# Recognition of an HTH cro/C1-type protein by an antibody Fv

The target, an HTH cro/C1-type domain-containing protein from Alteromonadales (possibly one domain of it): MLDQDEVNALISKNLRAIRLERGYSLQRLGDVLNCSNQQYSLFELNKNRIFAAQLALIADFYGVDIGYFFSE

The starting Fv, heavy and light chains: VH: EVQLVESGGGVVQPGGSLRLSCVASGFTFSDSNMNWVRQAPGKGLEWVAFVARRSKNKYYAESVRGRFTISRDDSKNTVFLQMDSLRPEDTAIYYCAKNGIPIDEDSSGVYFDHWGQGTLVTVSS VL: QSALTQPASVSGSPGQSITISCTGTTSDVGIGDDVSWYQQHPGKAPKAIIFDVSKRPSGISNRFSGSKFGNTASLTISGLQAEDEADYYCAANGFKSIYLFGGGTKVTVL

The predicted pose of the binder on its target:
Amino acid sequence: MLDQDEVNALISKNLRAIRLERGYSLQRLGDVLNCSNQQYSLFELNKNRIFAAQLALIADFYGVDIGYFFSE
Amino acid sequence: EVQLVESGGGVVQPGGSLRLSCVASGFTFSDSNMNWVRQAPGKGLEWVAFVARRSKNKYYAESVRGRFTISRDDSKNTVFLQMDSLRPEDTAIYYCAKNGIPIDEDSSGVYFDHWGQGTLVTVSS
Amino acid sequence: QSALTQPASVSGSPGQSITISCTGTTSDVGIGDDVSWYQQHPGKAPKAIIFDVSKRPSGISNRFSGSKFGNTASLTISGLQAEDEADYYCAANGFKSIYLFGGGTKVTVL
Repeated sequence: MLDQDEVNALISKNLRAIRLERGYSLQRLGDVLNCSNQQYSLFELNKNRIFAAQLALIADFYGVDIGYFFSE
Repeated sequence: EVQLVESGGGVVQPGGSLRLSCVASGFTFSDSNMNWVRQAPGKGLEWVAFVARRSKNKYYAESVRGRFTISRDDSKNTVFLQMDSLRPEDTAIYYCAKNGIPIDEDSSGVYFDHWGQGTLVTVSS
Repeated sequence: QSALTQPASVSGSPGQSITISCTGTTSDVGIGDDVSWYQQHPGKAPKAIIFDVSKRPSGISNRFSGSKFGNTASLTISGLQAEDEADYYCAANGFKSIYLFGGGTKVTVL
């Protein structure tokens, strides 16, 4: 059985990892979601849960399959 | 003193192949994303290919997809461009370019902070 | 042909200020702050002069400044000098890690 807290932590880890690898600012991802850089940062820190549609927009921005964010 | 030195350019007939190399020094190569950017004679700049640091994920301009392959060897501080099925419109100076490294969370590294001197590829009969 | 639109040429006299425009789409220029500018003298490789719309790499004169309004980024060269005569390219990083260049602007110092 999947644990929601573990899956959310994995999504947050992968959000931060790909952003740092590609060299994007927090503001760039905030712009993709039409939110502040501070609001986006909370998704990376696992302080706010990200909506499925928001995650789909981020996957589209990076040009990756959405499954990337669920991979260990 | 960052240095990027391209080699492997030359004259080739249409349908031929060439492999370009770019040897890097003066920075931590494995921490930088790397690119090829070309410039046809008398024309502007055109991005060609990108390879990410660490994961080695790759992206290509549509004009070269399926014909060109970017790769990197971090143990040799070298990025490569394998060019197959060459066409006259691929004639250009090919520059190796590194992306910048973000200073902080409010800056990006998606610009080309250092460039090599380029290597000329001519595709003609 | 190029995804970002720049004027073909701009000229000015020594000591004047000139501005080069770079216009793209909302997704390429408007909503992102990933616009950069490159100077290229004849026979030389390009050199970065502006990144993140308005930031200067180390060693770049403060005579070069950048800004953006809507879908148009601008490079301003103040105190124009003879060595500023070169080609200038804007670039943006769009969705899916695609890099786009403008067609280039030739700056002539009269």

Residues are numbered sequentially along each chain, not by an antibody scheme. All structures and binding verdicts here come from computation, not experiment.

The site centres on the target's G23–Y24–S25 loop, flanked by helices bearing R16, R19, E21 and R22 on one side and L26, Q27 and R28 on the other. A second patch spans target D60 to G63. CDR-H2 meets the E21 end, CDR-H3 follows the loop, and the light chain reaches Y24, R28 and the second patch. The starting Fv is the initial running best, and each design edits the running best and is compared with it.

## The central loop and its flanks

Heavy-chain P102A + S107I ranks far worse, and no reliable pose emerges. In CDR-H3, P102 rests against target G23, while S107 only grazes target G23 to S25. Alanine removes a ring that stiffens the backbone, and isoleucine adds branched bulk beside the target's loop. Either might unsettle the fit.

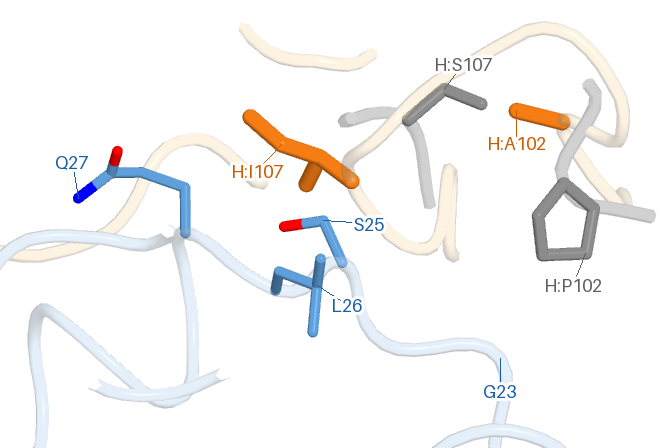
Heavy-chain P102A + S107I laid onto the earlier pose near target G23, S25, L26 and Q27, with old side chains gray, new ones orange and target residues blue. The close-ups each come from a single predicted structure, whose polar contacts are dashed; the description keeps to bonds found in a majority of the models.

With heavy-chain S55G + V110F, the design ranks worse. Glycine lacks the hydroxyl that bonds to target E21, and phenylalanine gives up valine's packing on target Y24, merely brushing R22 and G23. The pose shifts. CDR-L3 gains contacts, but heavy-chain E105 and G109 lose their backbone hydrogen bonds to target L26 and G23.

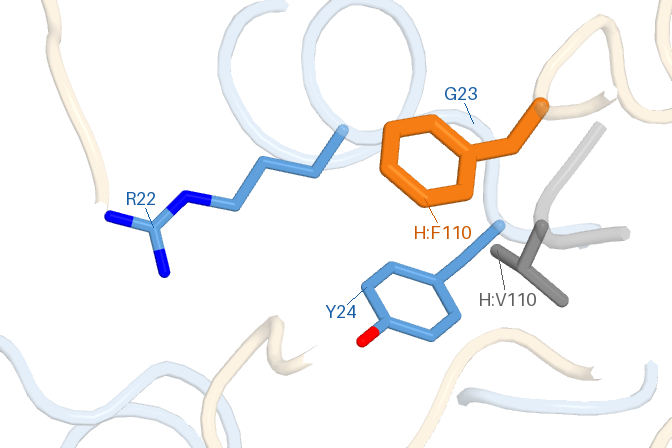
Heavy-chain V110F beside target R22, G23 and Y24.

Heavy-chain S55F + Y59L ranks worse. In CDR-H2, F55 packs on target E21 in place of serine's hydrogen bond. Y59 lies against target R22 and hydrogen-bonds to both it and the target's Y62 backbone, whereas leucine scarcely reaches R22. Both edits remove polar groups facing polar partners, a plausible cost that new contacts elsewhere do not repay.

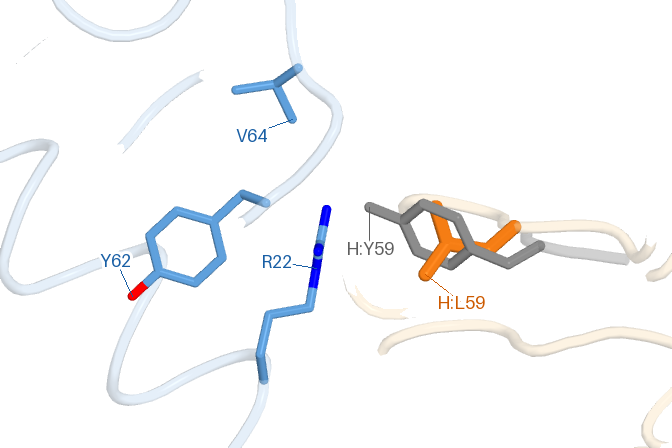
Heavy-chain Y59L near target R22, Y62 and V64.

Pairing heavy-chain N33K with light-chain K96W gives a design that ranks far worse and has no dependable pose. N33, in CDR-H1, hydrogen-bonds to the target's E21 backbone, a job for which lysine may be too long. K96, in CDR-L3, forms a salt bridge with target D60 that tryptophan cannot make. Their effects cannot be separated.

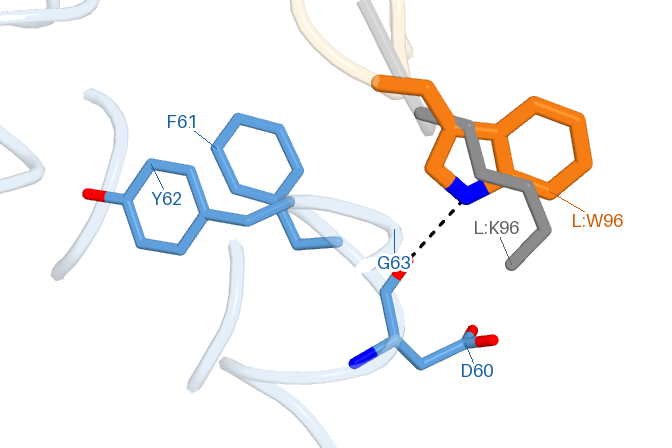
Light-chain K96W beside target D60, F61, Y62 and G63.

## Around target Y24

Heavy-chain R53Y + light-chain N93D ranks far worse, with no trustworthy placement on the target. R53 donates hydrogen bonds to the backbone of target L20 and E21. N93, in CDR-L3, packs on and hydrogen-bonds to target Y24. Aspartate keeps asparagine's shape but swaps a donor for a negative charge, which may be costly in a close interface.

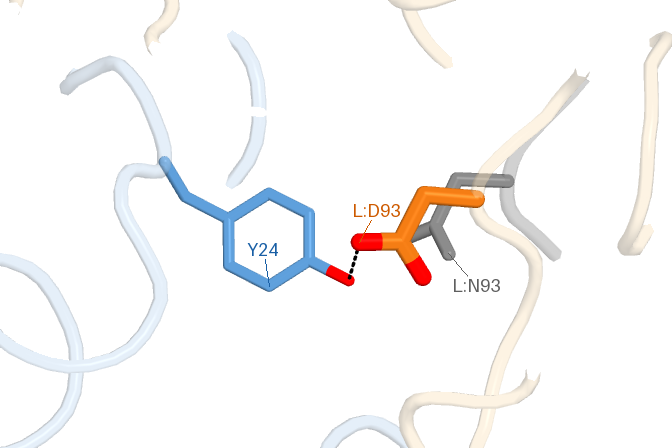
Light-chain N93D beside target Y24.

For heavy-chain R53Y + V110F, the ranking is worse. Y53 finds no lasting contact, and F110 again leaves target Y24. As in the earlier V110F design, heavy-chain P102 comes off target G23 and heavy-chain E105 loses its backbone bond to target L26. The repetition suggests that the larger ring displaces CDR-H3, although V110F is never tried alone.

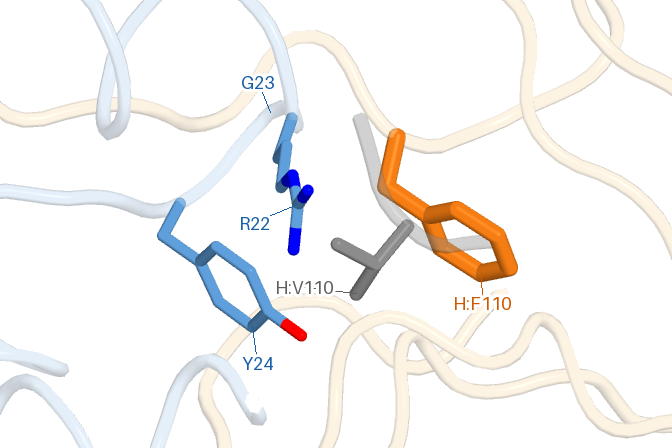
Heavy-chain V110F near target R22, G23 and Y24.

Heavy-chain S108Y + light-chain N93Q ranks far worse and yields no credible pose. S108 sits at the edge of contact with target G23 and S25, where tyrosine may not fit. Glutamine preserves the amide of N93 but extends it by one carbon. Both replacements of N93 thus accompany an uncertain pose, hinting that length and chemistry matter beside target Y24, though each has a partner edit.

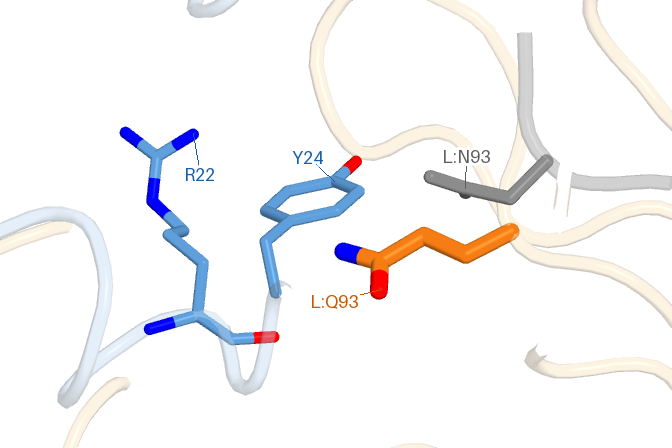
Light-chain N93Q near target R22 and Y24.

## CDR-H2 and target E21 and R22

Heavy-chain N57R + Y59W ranks far better. N57 hardly reaches target E21 and R22, but arginine forms a salt bridge with E21 and packs on target Y68. Tryptophan loses tyrosine's hydrogen bond to target R22 while keeping the packing there and the bond to the target's Y62 backbone. Heavy-chain F50 also settles against target R22. Opposite charge for the glutamate and broad aromatic faces for the arginine plausibly explain the gain. Both edits carry forward in the new running best.

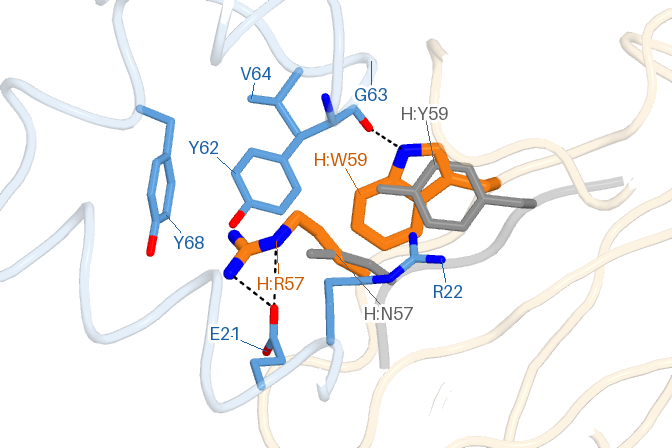
Heavy-chain N57R + Y59W among target E21, R22, Y62, G63, V64 and Y68.

With heavy-chain R57T + light-chain G94L, the design ranks far worse and its pose becomes uncertain. Threonine has neither the charge nor the reach to replace R57 at target E21 and Y68. Leucine also adds bulk to CDR-L3 where glycine just skirts target F61, so the lost arginine need not be the whole cause.

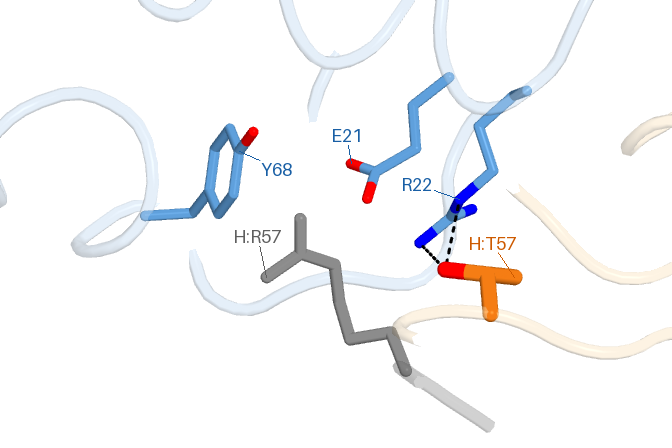
Heavy-chain R57T near target E21, R22 and Y68.

Heavy-chain W59Y + light-chain K96Y also ranks far worse. The restored Y59 hydrogen-bonds to target R22 again but misses the target's Y62 backbone. Y96 packs on target D60 and G63 and offers D60 a hydrogen bond in place of a salt bridge. Neighbouring light-chain S97 loses its backbone bond to target F61. Added aromatic packing seems a poor exchange for these polar links.

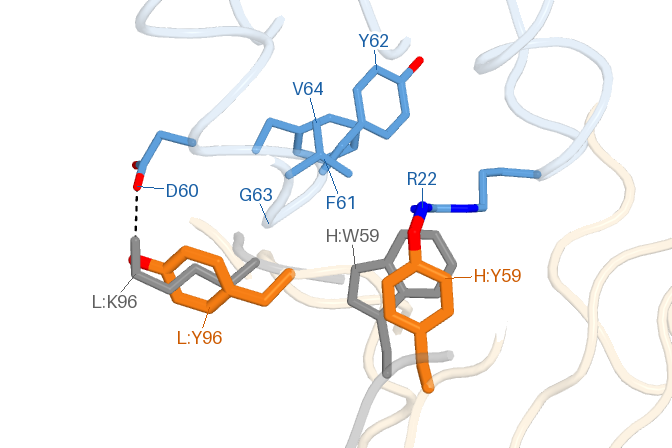
Light-chain K96Y + heavy-chain W59Y near target R22 and D60 to V64.

The combination of heavy-chain F50H and light-chain G32H ranks worse. H50 trades packing on target R22 for a hydrogen bond to the target's E21 backbone. In CDR-L1, H32 packs on target R28, which glycine only approaches. Farther away, heavy-chain E105 loses its salt bridges to target R16 and R19, a loss that may outweigh the local gains.

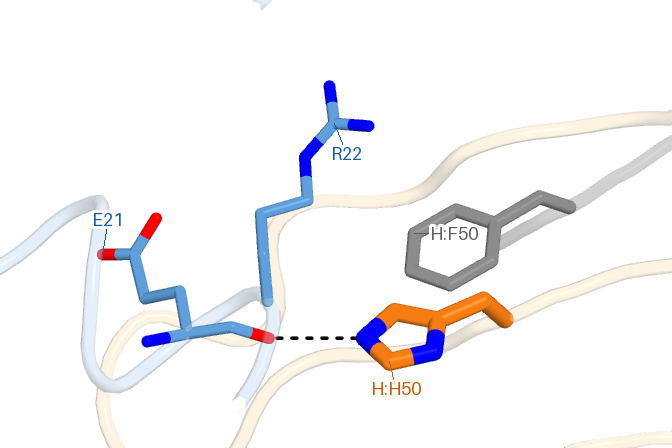
Heavy-chain F50H beside target E21 and R22.

## The light-chain loops and their heavy-chain neighbours

Heavy-chain S107A + light-chain D33N ranks far worse. Alanine gives up serine's faint contact with the target's loop. Asparagine removes a negative charge close to target D31, which should help, yet it only grazes target S25. CDR-H3 meanwhile loses its packing on target L26 and its backbone bond there. The edited residues' own contacts do not explain so large a drop.

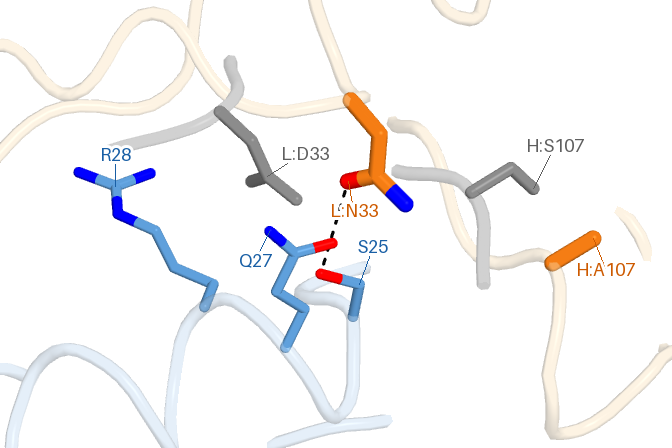
Heavy-chain S107A + light-chain D33N near target S25, Q27 and R28.

When heavy-chain S55E joins light-chain D33K, the design ranks far worse, without a reliable pose. Glutamate replaces a hydrogen-bond partner of target E21 with a like charge. Lysine could complement target D31, but target R28 is also nearby. Repulsion at either place is possible.

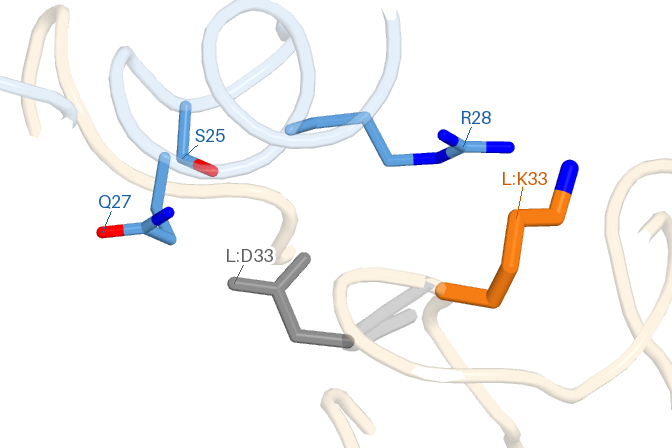
Light-chain D33K laid onto the earlier pose near target S25, Q27 and R28.

Heavy-chain R53Y + light-chain G32L ranks worse. In this running best, R53 only skims target L20 and E21, and tyrosine adds packing on E21. Leucine, like glycine, makes little contact with target R28. The contacts offer no clear reason for the decline, though every design carrying R53Y ranks below its parent.

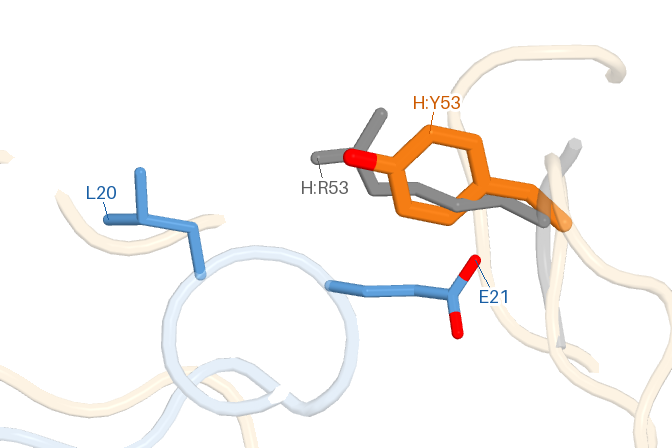
Heavy-chain R53Y beside target L20 and E21.

With light-chain D34N + S97G, the ranking is again worse. Neutralizing D34 removes its salt bridge to target R28. S97 hydrogen-bonds to the backbone of target F61 and Y62, whereas glycine bonds to target R22 instead, and light-chain K96 loses its backbone bond to target D60. The light chain appears to loosen at both of its footholds.

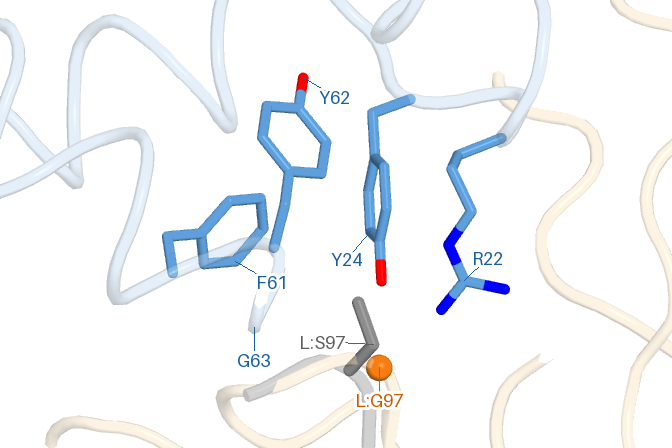
Light-chain S97G among target R22, Y24, F61, Y62 and G63.

## CDR-H3 and the helix beginning at target L26

Heavy-chain D106Y + light-chain G32A ranks better. D106 makes only passing contact with target S25 and N37, while tyrosine lays its ring against target L26 and Q27. Alanine's methyl group packs on target R28. Light-chain S27 gains a backbone bond to target R28, and light-chain D33 now hydrogen-bonds to target S25, away from the like charge of target D31. Closer packing and relieved repulsion may both contribute. This becomes the running best, with both edits retained.

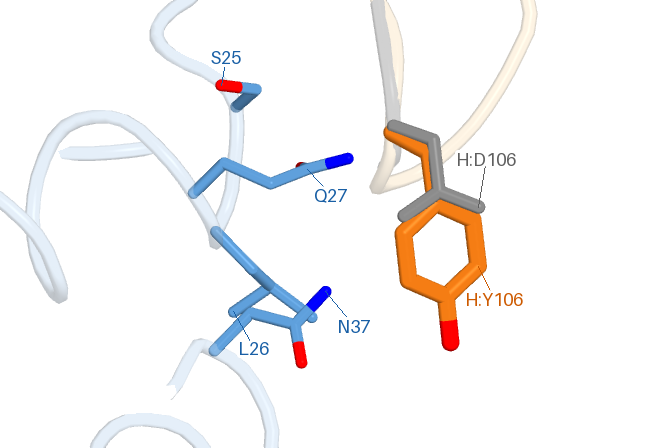
Heavy-chain D106Y near target S25, L26, Q27 and N37.

Heavy-chain R57K + Y106L ranks worse. Lysine keeps the positive charge but packs on target V64, abandoning target E21 and Y68. Leucine holds target L26 but not Q27. Charge or hydrophobicity alone seems insufficient, perhaps because the flat guanidinium and aromatic groups each span two partners.

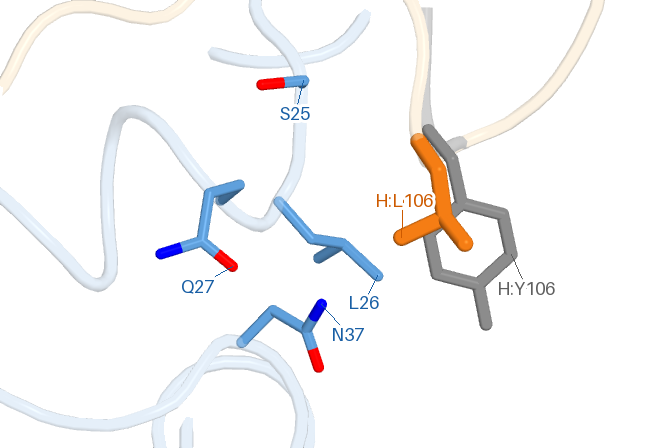
Heavy-chain Y106L near target S25, L26, Q27 and N37.

The design with heavy-chain E105R + light-chain D33F ranks far worse. E105 bridges target R16 and R19 and holds target L26 through packing and a backbone bond, despite lying near target E44. Arginine reverses the charge and keeps only glancing contacts. F33 packs on target Q27, R28 and D31 but loses the bond to S25. The charge reversal is a likely cause, although every design replacing light-chain D33 ranks far worse.

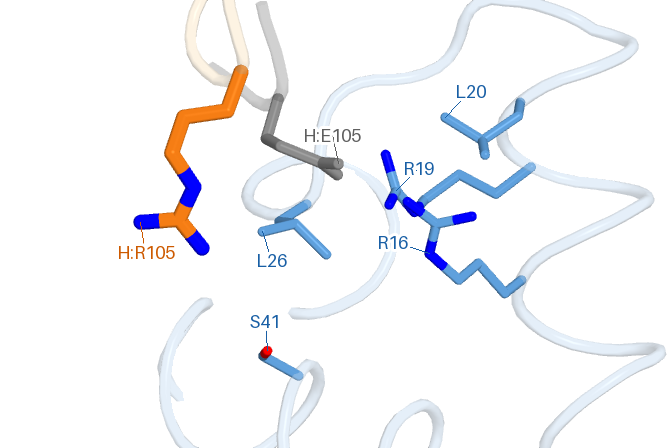
Heavy-chain E105R among target R16, R19, L20, L26 and S41.

## What the target wants

The best design overall carries heavy-chain N57R + Y59W + D106Y and light-chain G32A. It ranks far better than the start and has a confidently predicted interface.

Its sequence: VH: EVQLVESGGGVVQPGGSLRLSCVASGFTFSDSNMNWVRQAPGKGLEWVAFVARRSKRKWYAESVRGRFTISRDDSKNTVFLQMDSLRPEDTAIYYCAKNGIPIDEYSSGVYFDHWGQGTLVTVSS VL: QSALTQPASVSGSPGQSITISCTGTTSDVGIADDVSWYQQHPGKAPKAIIFDVSKRPSGISNRFSGSKFGNTASLTISGLQAEDEADYYCAANGFKSIYLFGGGTKVTVL

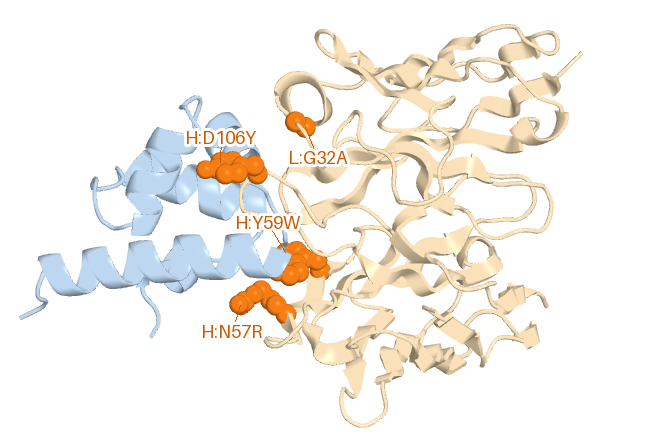
The whole final complex, with the target pale blue, the binder pale orange and side chains that differ from the start as orange spheres.

The predictions favor matched charges around the site: heavy-chain R57 for target E21, heavy-chain E105 for target R16 and R19, light-chain D34 for target R28, and light-chain K96 for target D60. They favor aromatic faces along the helices, with heavy-chain F50 and W59 on target R22, heavy-chain Y106 on target L26 and Q27, and light-chain F95 on target V32, L57 and F61.

Near the central loop, the modelled fit favors compact residues: heavy-chain P102, G109 and V110, and light-chain A32 and N93. Small polar side chains supply hydrogen bonds, notably heavy-chain N33 and S55 at target E21, light-chain D33 at target S25, and light-chain S97 at the target's Y62 backbone.

The changes to avoid, on these predictions, are bulk beside target G23 and Y24, like charges facing target E21 or the R16 and R19 pair, and packing gained at the expense of salt bridges or backbone hydrogen bonds. Because the edits all come in pairs, each single-position preference remains an inference.